The target is a SUKH-3 immunity protein from an Actinomycetes toxin-antitoxin system.

Target sequence: MNEAAASALRPLPTVDLPPAVPSLSQSLRDKVTRGLTYNEGAWIFTEHVGQWVGAPASASAAIAKMGWQDLSGYEWNVNAFHLEDYAPVQVENLDGQPQIGREDQVLALRLGLAVADGVFALIRALPEPVPVRCVISANDTCVVFRFHQIRPGDEWIDGMLRDLDHPEMIVVADHHP

The starting design was a 63-residue minibinder: SYREFAEKLMEKAEEFIEKSGDDEETKEEVIFVLNYVHFSLFGGIPPSKAMQKRLEEFLKYLN

The site combined target strand residues, including Ala80, Phe81, His82, Pro98 and Val144, with helical Asp85 and loop residues Val91 and Gly96. The binder met it largely through the loop between helices 2 and 3 and the start of helix 3. All structures and binding changes here were computed, not measured. Mutations always refer to the binder, and each design was compared with its parent, the best design up to that point.

## Design 1

In R3M/L41V/G44N/I45T, Arg3 and Leu41 had rested on target Val53, Gly44 had grazed target Trp52 and Asn77, and Ile45 had packed against target Ala80, Phe81, His82 and Val144. The variant was predicted to be less able to bind. No reliable pose emerged. Polar threonine may have suited Ile45's largely hydrophobic patch poorly, though any of the mutations could have contributed.

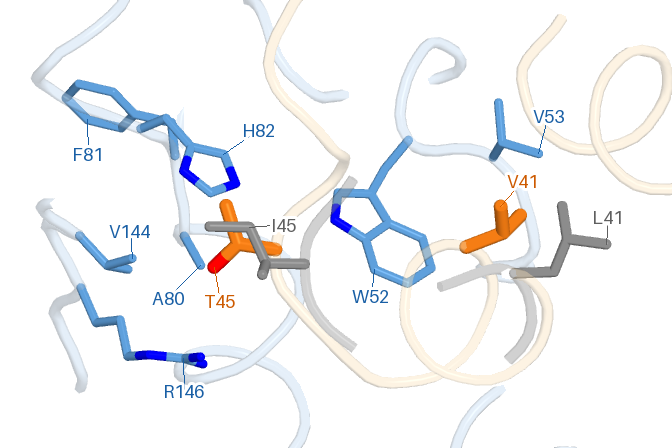
I45T and L41V on the parent's pose near target Val53, Ala80, Phe81 and Val144, with old side chains gray, new ones orange and target residues blue. Here and below, any dashes link polar atoms that lie close in one sampled model; the text follows the consensus of the predictions, so the two can differ.

## Design 2

E28R/M51Y/R54Y replaced Glu28, which had no steady contact, Met51, which lay on target Pro98, and Arg54, which hydrogen-bonded to target Gly96's backbone. Modelled binding strengthened, making this the parent. The pose shifted: Tyr51 covered Gly96 and Pro98 and took over the hydrogen bond, Tyr54 packed on target Asn93 and Gly96, and Arg28 remained unengaged. Flat rings probably suited a surface where glycine leaves backbone exposed.

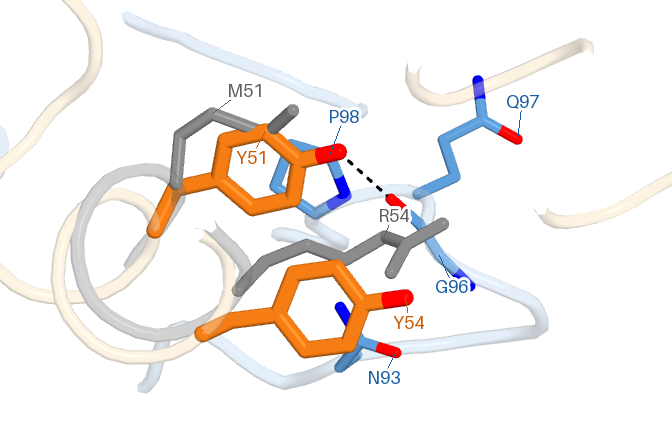
M51Y and R54Y beside target Asn93, Gly96 and Pro98.

## Design 3

E29T/K49L altered Glu29, now against target Asp95 and Gly96, and Lys49, which packed on target Asp85 and bonded to it through the backbone. Predicted affinity was severely compromised, and the binder could not be placed confidently. Short, branched threonine may have reached poorly or strained helix 2, but its effect was not separated from leucine's.

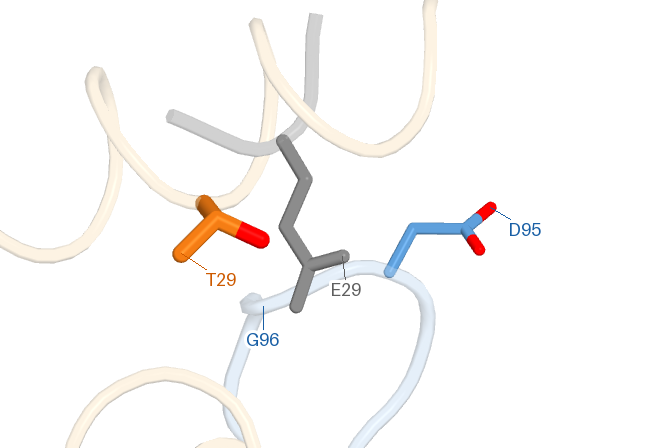
E29T on the parent's pose, near target Asp95 and Gly96.

## Design 4

T26L/V33S/K49L changed Thr26, with no steady contact, Val33, which brushed target Gly96, and Lys49 on target Asp85. This left a weaker binder in the prediction. Leu49 kept both Asp85 interactions, and Ser33 still brushed Gly96. Nearby packing was reshuffled, but the contacts offered no clear explanation.

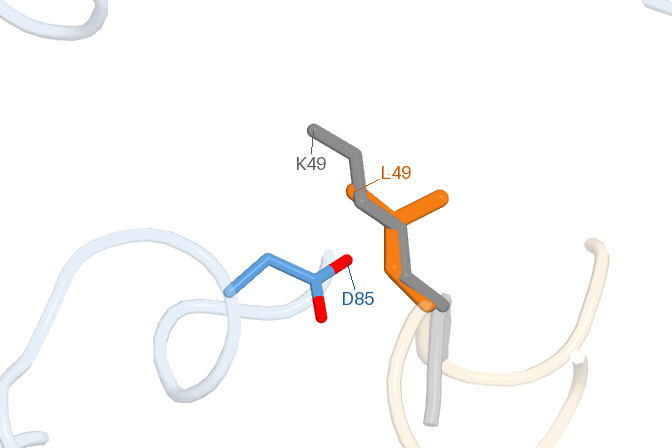
K49L beside target Asp85.

## Design 5

E29H/F32N replaced Glu29, on target Asp95 and Gly96, and Phe32, on target Gly96 and Gln97. The model indicated improved binding, and both mutations were carried forward. His29 hydrogen-bonded to Gly96's backbone, Asn32 bonded to Asp95 and Gln97, and binder Arg28 gained a salt bridge to Asp95. Removing a negative charge near aspartate and supplying polar partners probably suited this loop.

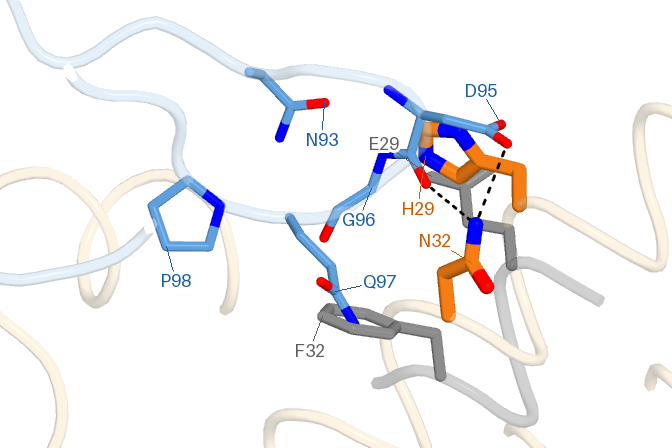
F32N and E29H beside target Asp95, Gly96 and Gln97.

## Design 6

R28H/V33L/G44E/I45Y changed Arg28, paired with target Asp95, Val33, on target Gly96, Gly44, near target Asn77 and Arg146, and Ile45, on the hydrophobic patch. The variant was expected to be far less able to bind. The pose shifted, His28 hydrogen-bonded to Asp95, and Tyr45 retained only target His82. Tyrosine may have fitted the patch badly, although losing the loop's flexible glycine could also have mattered.

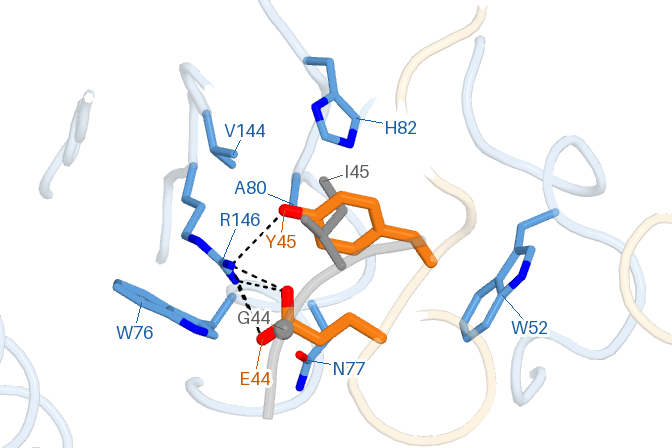
I45Y and G44E near target Asn77, Ala80, His82 and Val144.

## Design 7

R3E reversed the charge of Arg3, by now only skimming target Val53 and Met66. Computed binding was essentially unchanged, so the parent stayed. Glu3 still skimmed Val53, suggesting that this position was too peripheral for charge to matter.

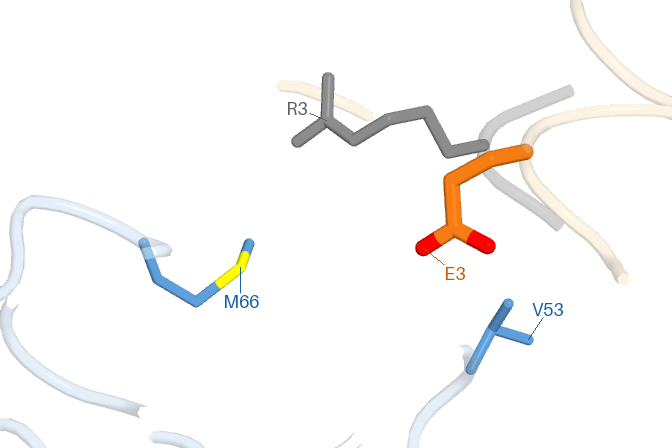
R3E near target Val53 and Met66.

## Design 8

K49L alone replaced the lysine resting on target Asp85. Predicted affinity was about the same, and the mutation was not kept. Leucine preserved the packing and the backbone hydrogen bond, so the positive charge appeared dispensable. This pointed toward the accompanying mutations in designs 3 and 4, although those had a different parent.

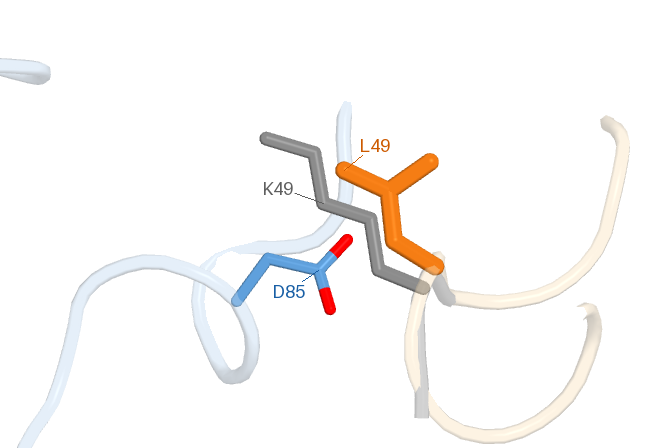
K49L against target Asp85.

## Design 9

N32H/Y36M/P46Q altered Asn32, bonded to target Asp95 and Gln97, Tyr36, packed on target Gln97, Pro98 and Thr141, and Pro46, which touched target Trp52 and made a backbone bond to target His82. The result was a much weaker binder in the model. His32 bonded only to Gln97, Met36 scarcely reached the target, and Gln46 kept the backbone bond. Losing aromatic packing, Asn32's bonds to Asp95 or proline's rigidity could each have hurt.

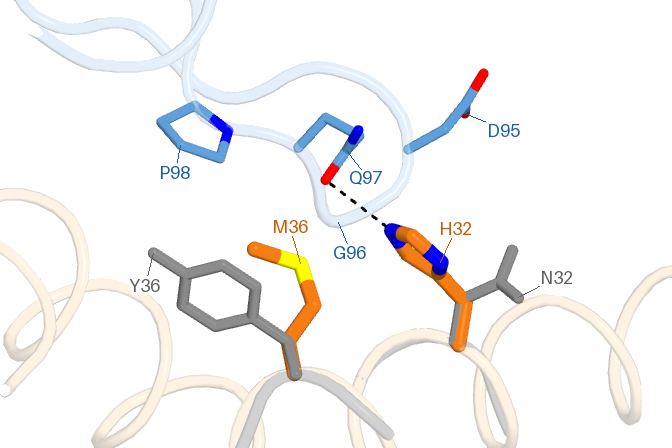
N32H and Y36M near target Asp95, Gln97 and Pro98, with the parent laid onto the new pose.

## Design 10

I45E/S48Q/Y51N changed Ile45 on the hydrophobic patch, Ser48 against target His82 and Glu84, and Tyr51 over target Gly96, Gln97 and Pro98. The model indicated greatly impaired binding and gave no dependable pose. Burying a charge at 45 and removing the ring at 51 were both plausible causes.

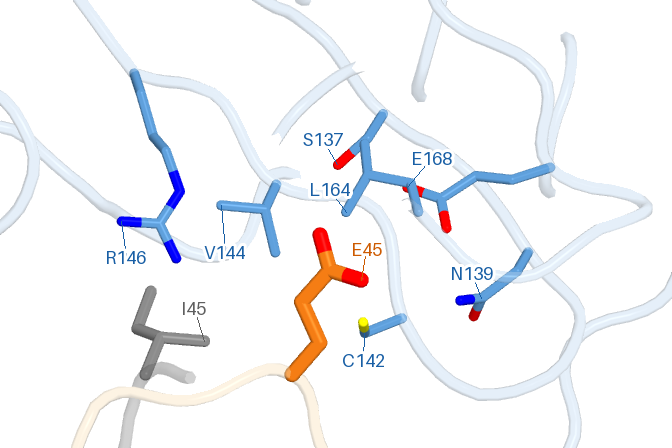
I45E on the parent's pose, near target Cys142, Val144 and Arg146.

## Design 11

V33S/I45F replaced Val33, on target Gly96, and Ile45, on the hydrophobic patch. The variant was predicted to bind less well. Phe45 kept isoleucine's partners, but Ser33 hardly met Gly96, and binder Asn32 and Tyr36 lost contacts with target Gln97. V33S had also appeared in design 4, making lost valine packing a reasonable suspect without clearing phenylalanine.

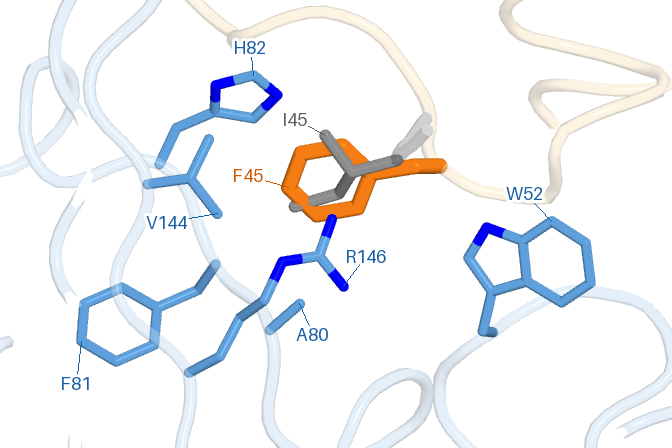
I45F against target Ala80, Phe81, His82 and Val144.

## Design 12

R3I/R28I changed peripheral Arg3 and Arg28, the salt-bridge partner of target Asp95. Modelled binding stayed about level, and the parent was retained. Ile3 packed on target Trp52, while Ile28 made no steady contact. Either the salt bridge was worth little, as is common for exposed ones, or the new packing offset its loss.

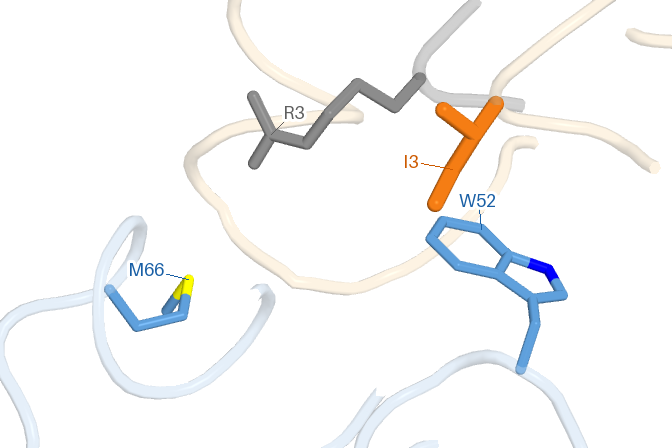
R3I near target Trp52 and Met66.

## Design 13

R3M/N32S again altered peripheral Arg3, along with Asn32, bonded to target Asp95 and Gln97. Expected affinity barely moved, and neither mutation was kept. Met3 had no steady contact, but Ser32 bonded to Gln97 and to Asp95's backbone. Another small polar side chain could apparently do asparagine's job.

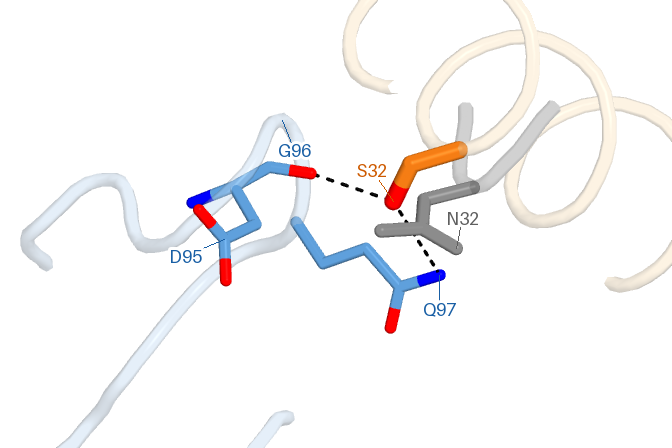
N32S beside target Asp95, Gly96 and Gln97.

## Design 14

G43T added a side chain at the end of helix 2, where Gly43 had no steady target contact. This made a stronger predicted binder, which became the parent. Thr43 only grazed target Asn77 and Arg146, and contacts elsewhere were both gained and lost. They did not explain the improvement; replacing glycine may have restrained the backbone leading into the loop.

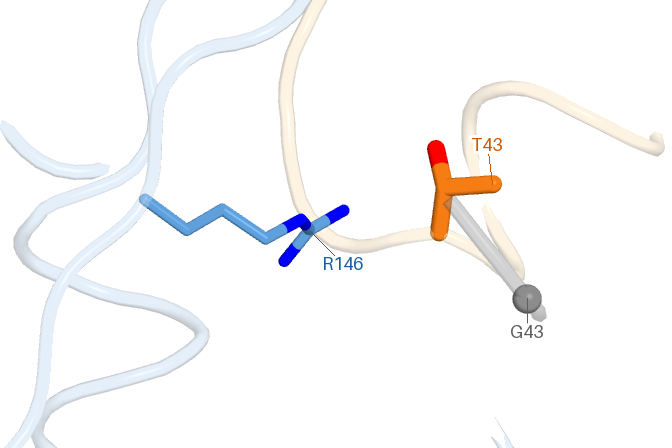
G43T near target Arg146.

## Design 15

Y2F/Y36Q/Y51W/Y54K replaced four tyrosines: Tyr2 grazed target Val53, Tyr36 and Tyr51 shared target Gln97 and Pro98, and Tyr54 rested on target Asn93. The model indicated sharply impaired binding, with no trustworthy pose. The interface tyrosines probably mattered as a group, and tryptophan could not have reproduced a hydrogen bond from Tyr51's hydroxyl in the same geometry.

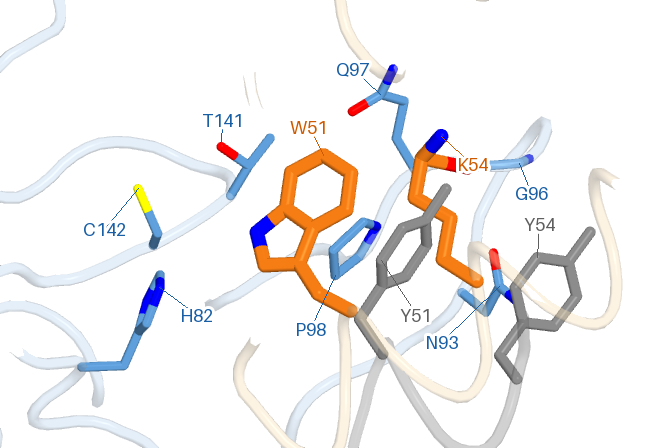
Y51W and Y54K near target Asn93, Gly96, Gln97 and Pro98.

## Design 16

H29K/S48N/A50I/L59I changed His29, bonded to target Asp95 and Gly96, Ser48, against target His82 and Glu84, Ala50, on target Val91, and Leu59, which had no steady contact. The variant was predicted to bind better and was kept. Asn48 added a hydrogen bond to Glu84, Ile50 packed on Val91, and binder Thr43 gained a backbone bond to target Arg146. Lys29 largely withdrew, and Ile59 remained unengaged. The new bonds and larger hydrophobic side chain may have outweighed His29's lost contacts.

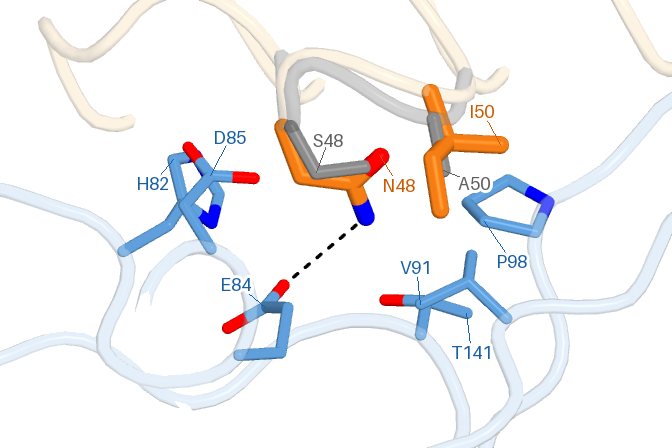
S48N and A50I beside target His82, Glu84 and Val91.

## What the target wants

Design 16 was the best overall, with a confidently modelled interface and far better predicted binding than the start.

Final sequence: SYREFAEKLMEKAEEFIEKSGDDEETKRKVINVLNYVHFSLFTGIPPNKIYQKYLEEFIKYLN

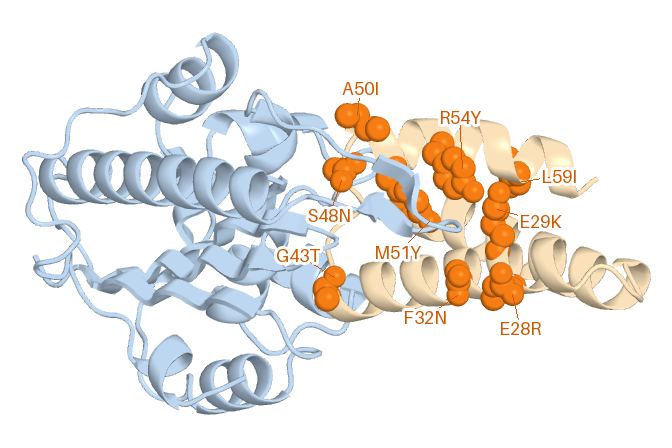
The final complex, with the target pale blue, the binder pale orange and side chains differing from the start as orange spheres.

The predictions favored two gripping regions. In the first, binder Ile45 covered target Ala80, Phe81, His82 and Val144. Around it, they favored threonine at 43, an intact Gly44 and Pro46, Asn48 bonding to target Glu84, and hydrophobic Ile50 on target Val91. Position 49 bonded to target Asp85 through its backbone and accepted lysine or leucine.

In the second, binder tyrosines 36, 51 and 54 packed around target Asn93 and Gly96 to Pro98, supported by Val33 and a small polar residue at 32 bonding to target Asp95 and Gln97. Position 3 was permissive, and Arg28's salt bridge appeared optional.

Predicted binding fell in every design that replaced Ile45, Val33 or an interface tyrosine, and in the one with threonine at 29. Those mutations always came with others, so individual blame remained uncertain, but the predictions favored avoiding them.